This tutorial follows a nanobody designed against an HTH arsR-type domain-containing protein from Bacteroidota.

Target sequence: MVHTASFNNSIGFDEDLKIASSILRALAHPLRFKILNFINENDSVNVYSIYSVLNLDQSITSQQLRILREAGVVYTKRKGKEIFYSLQISQLKKIAEILSYFEKT

Starting nanobody and first reference, with residues numbered straight along the chain: QVQLQESGGGLVQAGGSLRLSCTTSGLTSSIDIISWFRQAPGEEREFVGAISRAIGTTDYADSVKGRFTISRDNAKNTFYLQMNSLKTEDTAVYYCAAYILRSGGRLVLLKYWGQGTQVTVSS

The two are predicted to dock like this:
Amino acid sequence: MVHTASFNNSIGFDEDLKIASSILRALAHPLRFKILNFINENDSVNVYSIYSVLNLDQSITSQQLRILREAGVVYTKRKGKEIFYSLQISQLKKIAEILSYFEKT
Amino acid sequence: QVQLQESGGGLVQAGGSLRLSCTTSGLTSSIDIISWFRQAPGEEREFVGAISRAIGTTDYADSVKGRFTISRDNAKNTFYLQMNSLKTEDTAVYYCAAYILRSGGRLVLLKYWGQGTQVTVSS
């Protein structure tokens, strides 16, 4: 408690806010959230499944997936000739932990 | 399980101000994020801004930064969008959305939409 003000000025506190802001932006867009939910419900999916099942344009889908990947909320794994997208669970848990911390204080 | 209702829309002249409200009910303590979106006729729904309920962190689309402010009133389970210096291009139906990222220590990804409120900015 003694160094709360010093801790609040640390680079770590600023990094937590940046992470929270980045994830909030990635999740708040309705199309990106729809895609993210689809990935969550199916564990691991290729791009074709995403745009075909959700009836989306392929180019738009790829663009939204890139935004989600750059925000760190999904990751890719190559399986043969295909690229599969999965949730980056650690990053999503990190935002959940940050939110839980502030709820308790 | 979460219900959202927007209010406060209406007709306003350019340069004017409006405050929109998003009143939440149901599992309100489980809401992690409240976002505001808008949709003009023939356009896709556009992100306006968001607030994290617990942290109070906000973020805004570039088109509204400096003019719009999101705030909250926990006692009323209500979130506000204060819109200042309104322009005709701000004319749209405004929606709030609630996001629940976790439940009982488990990751969930739930989103609830309100019904929308019309904002019309005349020149």

Every structure and every effect on binding described here comes from computation; none has been measured at the bench.

Take L101 in the binder's CDR3 loop, which packs on the target's L27. The first mutant carries the swap L101W, replacing a flexible, medium-sized side chain with a large, rigid aromatic one. Does the extra surface help?

Prediction: L101W is expected to reduce affinity, so the reference stays as it is. The modelling finds no dependable placement for this mutant, so its new contacts can't be described. One plausible reading is that tryptophan is too bulky for the space beside L27.

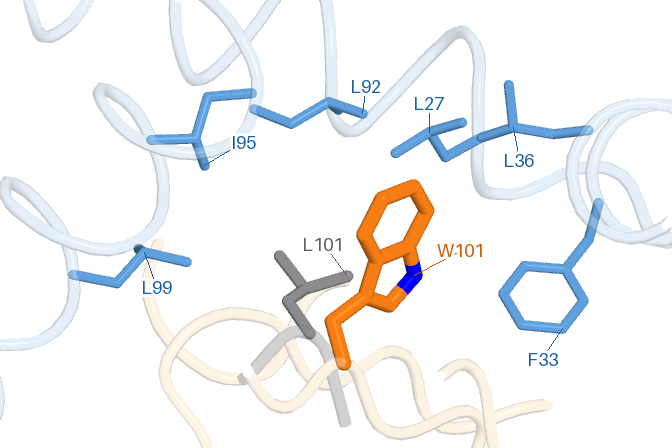
Close-up of L101W, with the old side chain in gray, the new one in orange and the target's residues, including L27, F33 and L92, in blue. Here and below, any dashes link polar atoms that lie close in one sampled model; the text goes by what most predictions agree on, which may be fewer bonds.

Further along CDR3 sits L109. It packs on the target's F33, L36 and N40, and its backbone hydrogen-bonds to N37. The next mutant makes the swap L109F, which keeps the side chain nonpolar but turns it aromatic. What happens to binding?

Prediction: L109F is expected to enhance affinity, and it becomes the new reference. F109 packs on F33, L36, N37, N40 and L87 of the target, a wider set than before, though the backbone bond to N37 is gone. Nearby, the binder's L101 now also reaches F33, and the backbone of L107 hydrogen-bonds to N40. The larger nonpolar surface probably suits this mostly greasy patch.

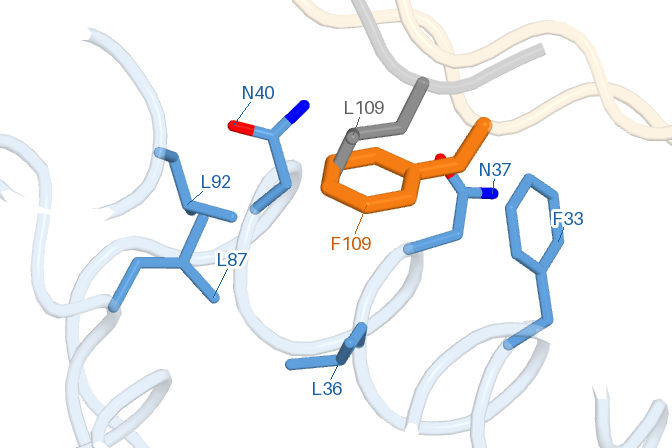
Close-up of L109F with the target's F33, L36, N37, N40, L87 and L92.

Now two swaps arrive together: L101I and L107V. In the reference, the binder's L101 packs on the target's L27 and F33, while L107 packs on L92 and hydrogen-bonds to N40 through its backbone. Both new side chains are still greasy, but they branch closer to the backbone. Is keeping the greasiness enough?

Prediction: no, the pair is expected to reduce affinity, and the reference holds. No trustworthy pose emerges for the mutant. Side-chain shape may matter here as well as greasiness, but nothing shows which swap does the harm.

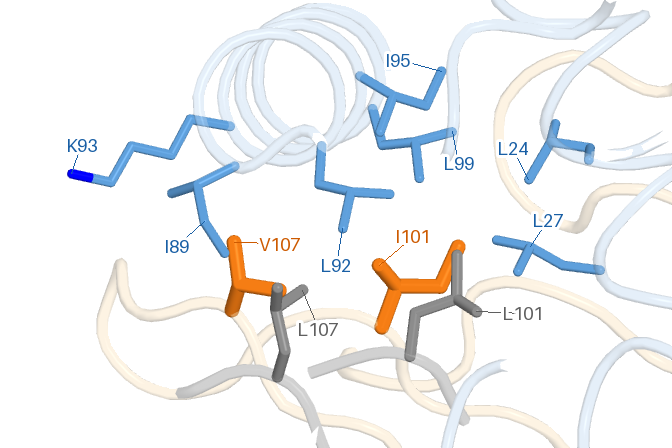
Close-up of L101I and L107V with target residues including L27, L92 and I95.

The binder's Y99 is also in CDR3. Its side chain hydrogen-bonds to the backbone of the target's A28 and packs on A28 and F33. The swap Y99L removes both the ring and the hydroxyl. How much does the interface depend on them?

Prediction: Y99L is expected to reduce affinity, so Y99 stays in the reference. L99 still packs on F33 but loses its contacts with A28. Two other binder contacts also disappear: L107's backbone bond to N40 and W113's packing on P30. The lost hydrogen bond is a likely contributor.

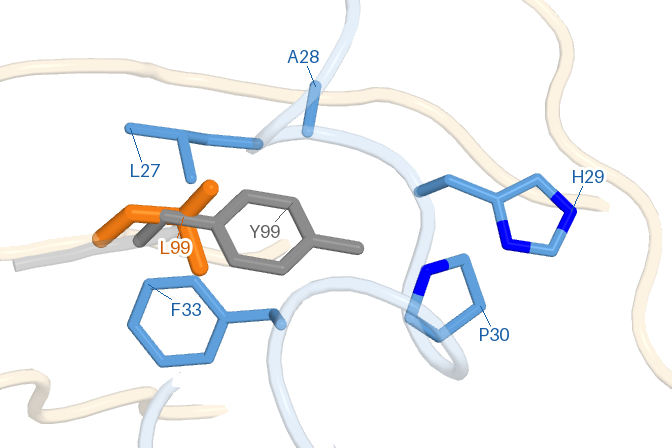
Close-up of Y99L with the target's L27, A28, H29, P30 and F33.

Return to F109, resting against the target's F33, L36, N37, N40 and L87. The swap F109D puts a small, negatively charged side chain there. Can the two asparagines make up for the greasy neighbours?

Prediction: F109D is expected to reduce affinity strongly, and the reference is unchanged. The mutant has no reliable modelled pose. A charge placed among F33, L36 and L87 would probably lose its contact with water and gain little in return.

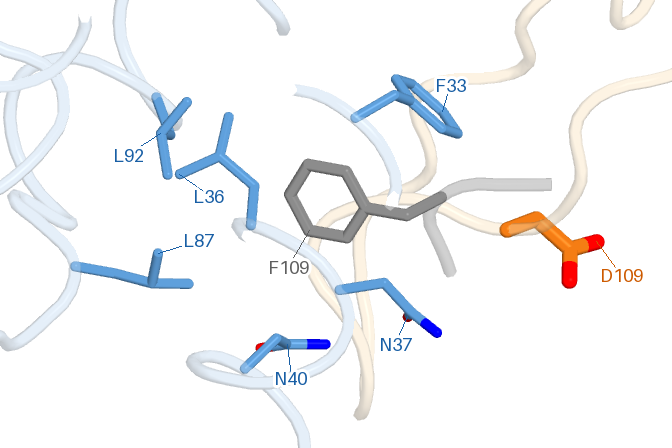
Close-up of F109D, laid onto the earlier design's pose, with target residues including F33, L36 and L87.

S52, in the binder's CDR2 loop, only grazes the target's L24. The swap S52D is modest in size but adds a negative charge. Does a residue with so little contact have room to change?

Prediction: S52D is expected to reduce affinity strongly, and the reference keeps S52. Again the mutant has no settled pose to inspect. The new charge, close to greasy L24, is a reasonable suspect.

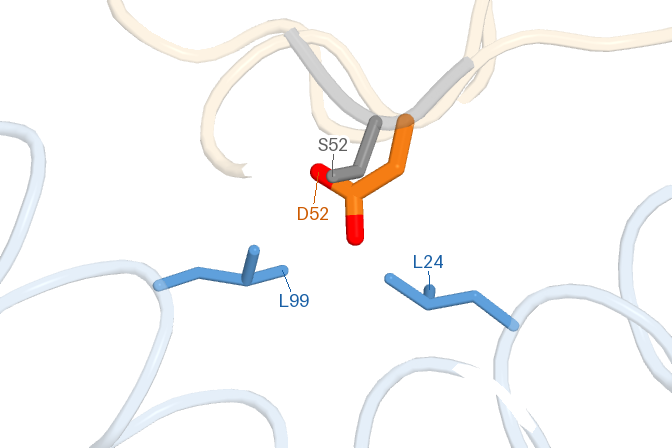
Close-up of S52D with the target's L24 and L99.

Two positions on, the binder's A54 makes light contact with the target's L99, F102 and E103. The swap A54S adds a single hydroxyl. Could that pick up a useful bond to E103?

Prediction: A54S is expected to reduce affinity, and the reference does not move. No new bond can be claimed, because the mutant lacks a dependable pose. The added polarity may sit badly beside L99 and F102, but the contacts don't settle the matter.

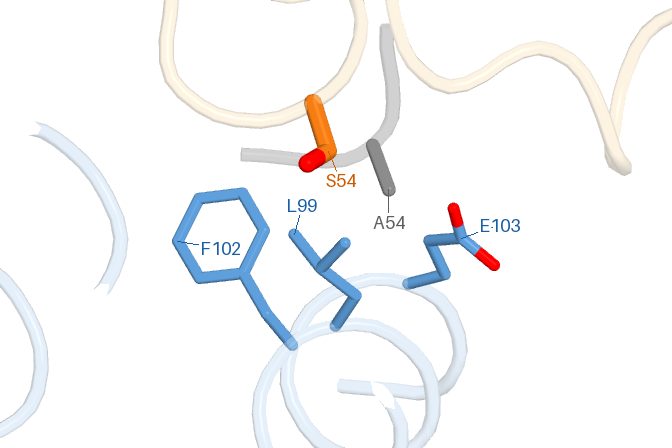
Close-up of A54S with the target's L99, F102 and E103.

At F109, a gentler swap is F109Y. It keeps the aromatic ring that packs on the target's F33, L36, N37, N40 and L87, and adds one hydroxyl. Is the ring what counts?

Prediction: not by itself, since F109Y is expected to reduce affinity strongly. The reference keeps phenylalanine. The mutant's pose is too uncertain to list contacts, but the hydroxyl probably ends up in surroundings too greasy to satisfy it.

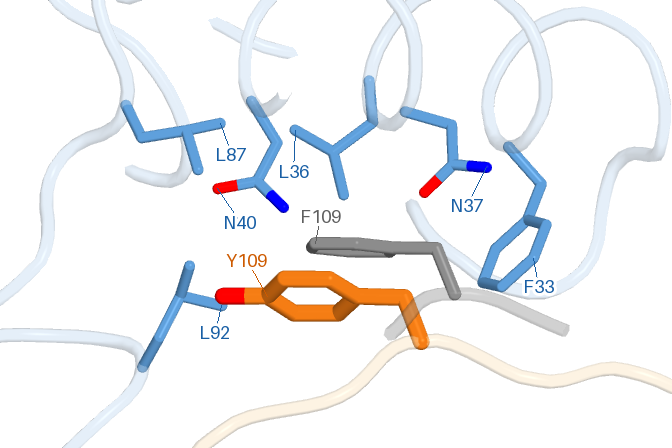
Close-up of F109Y with target residues including F33, L36, N40 and L87.

L101 returns with a subtler swap, L101M. The reference leucine packs on the target's L27 and F33; methionine is also nonpolar, but longer and more flexible. Does the added reach matter?

Prediction: L101M is expected to enhance affinity, and this mutant becomes the reference. M101 keeps L27 and F33 and adds I95 and A96. Elsewhere on the binder, R102 hydrogen-bonds to the backbone of A96 and F109 gains packing on L92. A slim, flexible side chain can probably follow this greasy surface more easily.

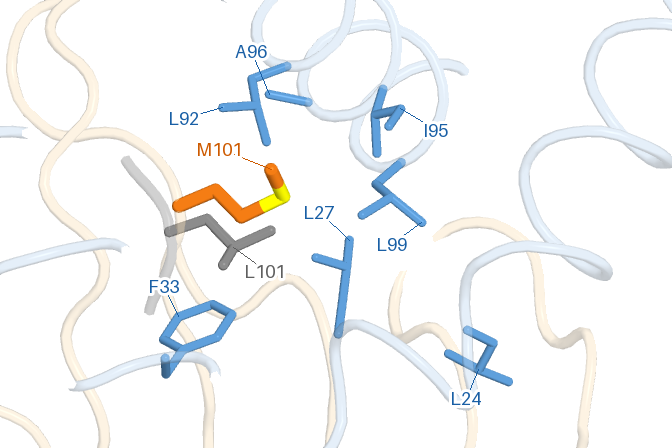
Close-up of L101M with target residues including L27, F33, I95 and A96.

K111, near the end of CDR3, packs on the target's P30. The swap K111A removes its long, positively charged side chain. Is the lysine useful or merely tolerated?

Prediction: K111A is expected to reduce affinity, so K111 remains in the reference. A111 packs on F33 instead. Around it, the binder's A54 loses S100, M101 loses A96, and R102 trades a salt bridge with E97 for one with E103. D32 now also sits near E103, where like charges repel. These scattered shifts don't single out a cause.

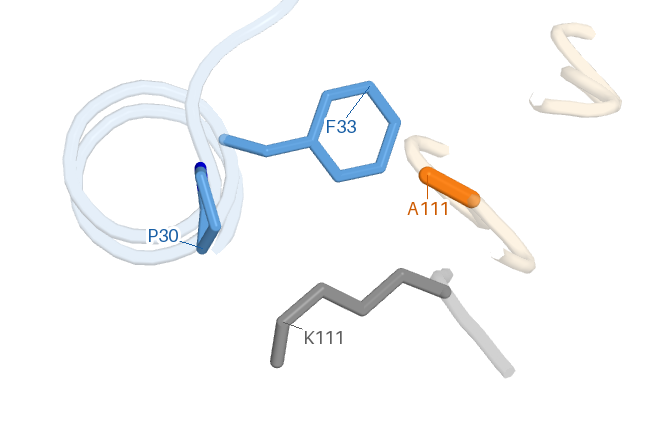
Close-up of K111A with the target's P30 and F33.

F109 now packs on the target's F33, L36, N37, N40, L87 and L92. The swap F109L brings back the starting design's leucine, this time beside M101. Does it still cost anything?

Prediction: F109L is expected to reduce affinity strongly, and the reference keeps F109. The mutant's pose is not dependable. Leucine is greasy but smaller and not aromatic, so it probably fills this patch less well.

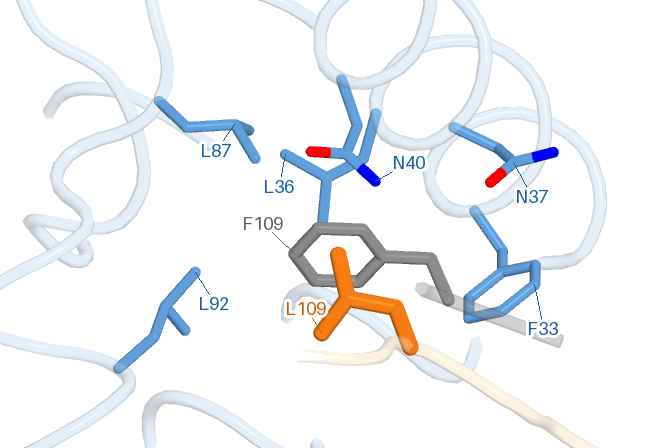
Close-up of F109L with target residues including F33, L36, L87 and L92.

The next mutant combines two swaps already seen singly, Y99L and K111A. In the reference, the binder's Y99 packs on the target's A28, H29 and F33, and K111 packs on P30. Do the two effects simply add up?

Prediction: they do not, because the pair is expected to enhance affinity greatly, and it becomes the new reference. L99 packs on A28, H29, P30 and F33, while A111 stays on P30. The binder's I33 gains L27, and A97 gains P30. Two smaller, uncharged side chains may let the loop settle more closely on this greasy stretch. The credit belongs to the pair, although Y99L was tried alone before M101 was present, so the comparison is not perfectly clean.

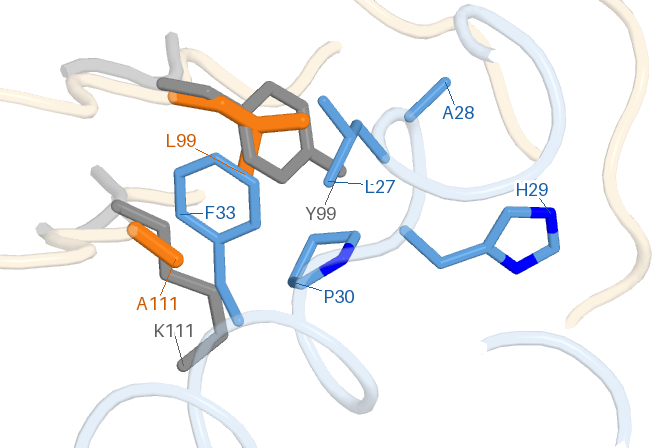
Close-up of Y99L and K111A with the target's L27, A28, H29, P30 and F33.

In CDR2, the binder's R53 packs on the target's E103 and forms a salt bridge with it. The swap R53S gives up the charge. How much is that pairing worth?

Prediction: R53S is expected to reduce affinity, and the reference retains R53. S53 has no lasting contact with the target. The binder's S30 does hydrogen-bond to E103, but I33 loses L99 and A54 loses S100. Losing the opposite-charge pairing is the likeliest reason.

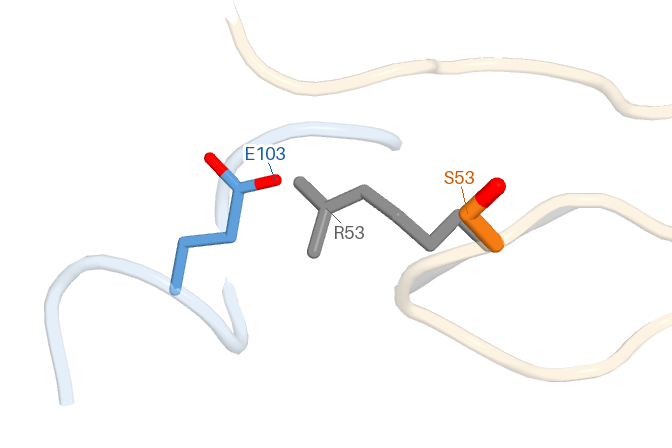
Close-up of R53S with the target's E103.

S52 grazes the target's L24 and L99 in the current reference. The swap S52N adds bulk and polarity but, unlike aspartate, no charge. Is it easier to accept?

Prediction: S52N is still expected to reduce affinity, though less severely than S52D did against its own reference. Serine stays. N52 grazes the same two residues. The binder's A54 moves from S100 to E103, I33 loses L99 and I55 loses I98. A larger polar group probably gains little beside two leucines.

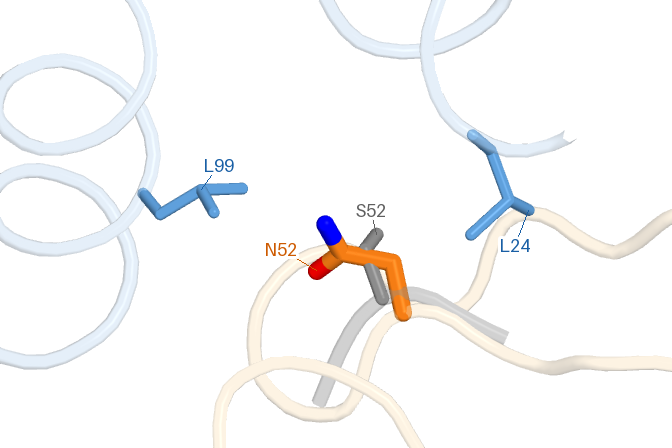
Close-up of S52N with the target's L24 and L99.

The binder's L99 packs on the target's A28, H29, P30 and F33. The swap L99H brings in a ring that can also form hydrogen bonds. Does the polar option pay?

Prediction: L99H is expected to leave affinity about the same, so the reference is kept. H99 holds all four contacts and hydrogen-bonds to the backbone of H29. Elsewhere I55 gains L17 and A111 gains F33. The new bond may be offset by the cost of burying a more polar side chain.

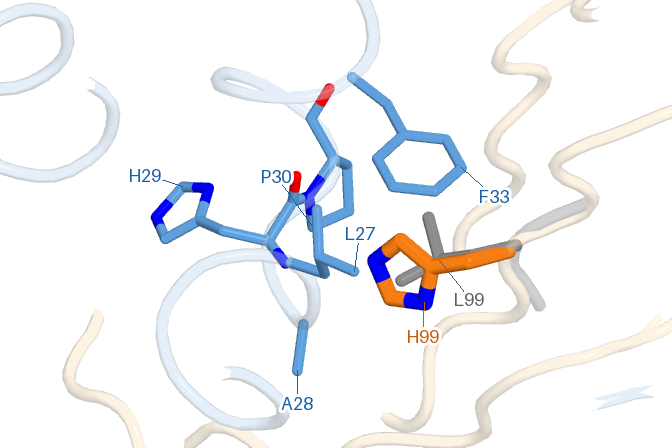
Close-up of L99H with target residues including A28, H29, P30 and F33.

S35, in the binder's CDR1, packs on the target's A28 and hydrogen-bonds to its backbone. The swap S35H replaces a tiny side chain with a much larger one that is still polar. Can histidine do the same job?

Prediction: S35H is expected to reduce affinity strongly, and S35 stays in the reference. H35 still packs on A28, but the hydrogen bond is gone. The binder's I33 loses L27 and A28, and A54 loses S100, while I55 gains L17. The extra bulk probably disturbs a close-fitting spot.

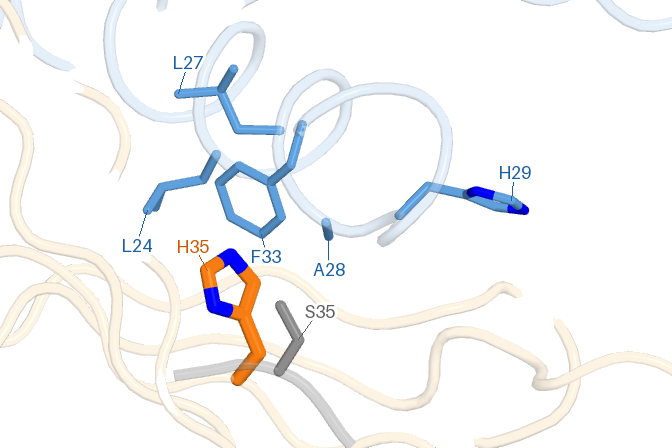
Close-up of S35H with target residues including L24, L27, A28 and F33.

One more pair: I55L in CDR2 and L110R in CDR3. In the reference, the binder's I55 packs on the target's I98, L99 and F102, and L110 only brushes F33. What does the combination do?

Prediction: the pair is expected to reduce affinity, and the reference stands. L55 swaps I98 for L17, and R110 still only brushes F33. The binder's I33 loses L99, A54 loses S100 and L99 loses H29. The two effects cannot be separated.

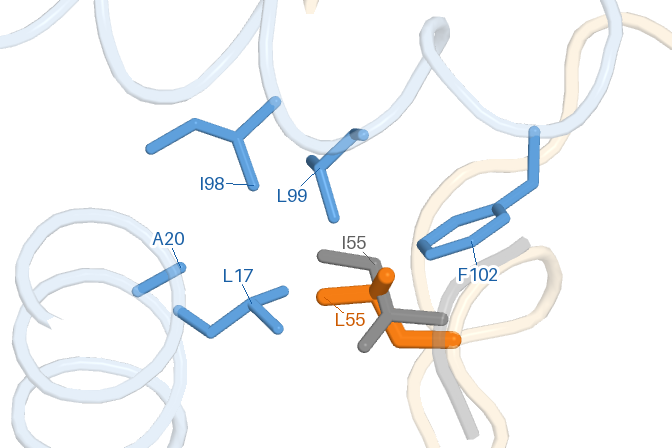
Close-up of I55L with target residues including L17, I98, L99 and F102.

The best design overall is therefore the reference set by the Y99L and K111A pair, which also carries L109F and L101M. Its affinity is predicted to be far higher than the starting nanobody's.

Final sequence: QVQLQESGGGLVQAGGSLRLSCTTSGLTSSIDIISWFRQAPGEEREFVGAISRAIGTTDYADSVKGRFTISRDNAKNTFYLQMNSLKTEDTAVYYCAALIMRSGGRLVFLAYWGQGTQVTVSS

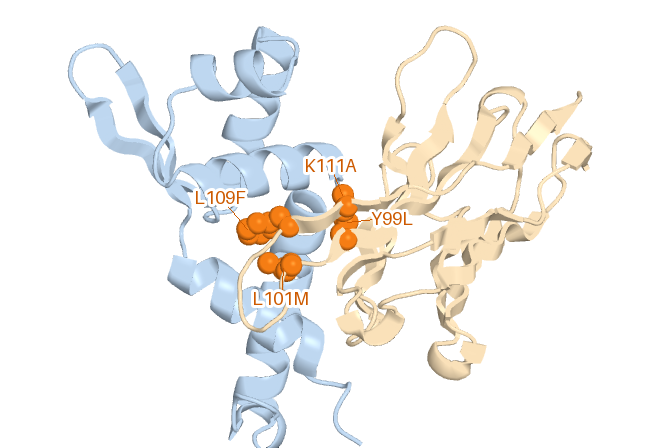
The whole final complex, with the target in pale blue, the binder in pale orange and the changed side chains as orange spheres.

What does this target want from a binder? The predictions favor a greasy CDR3 with close attention to shape. Position 109 carries much of the interface and favors phenylalanine against the target's F33, L36, L87 and L92; leucine, tyrosine and aspartate all fare worse. Position 101 favors slim, flexible methionine over leucine, and tryptophan fails there. Isoleucine at 101 was tried only alongside valine at 107, so the blame stays shared.

Around A28, H29, P30 and F33, leucine at 99 with alanine at 111 is favored as a pair, and histidine at 99 does about as well. Neither leucine at 99 nor alanine at 111 helped when introduced singly into earlier references.

On the other loops, the predictions favor an arginine at 53 to meet the target's E103, and small residues where space or polarity seems limiting: serine at 35 and 52, alanine at 54. Isoleucine at 55 is best left in place, though its own contribution was never isolated. Above all, avoid placing charge or extra polarity against the greasy patches without a partner for it, and avoid bulk where a small side chain already fits.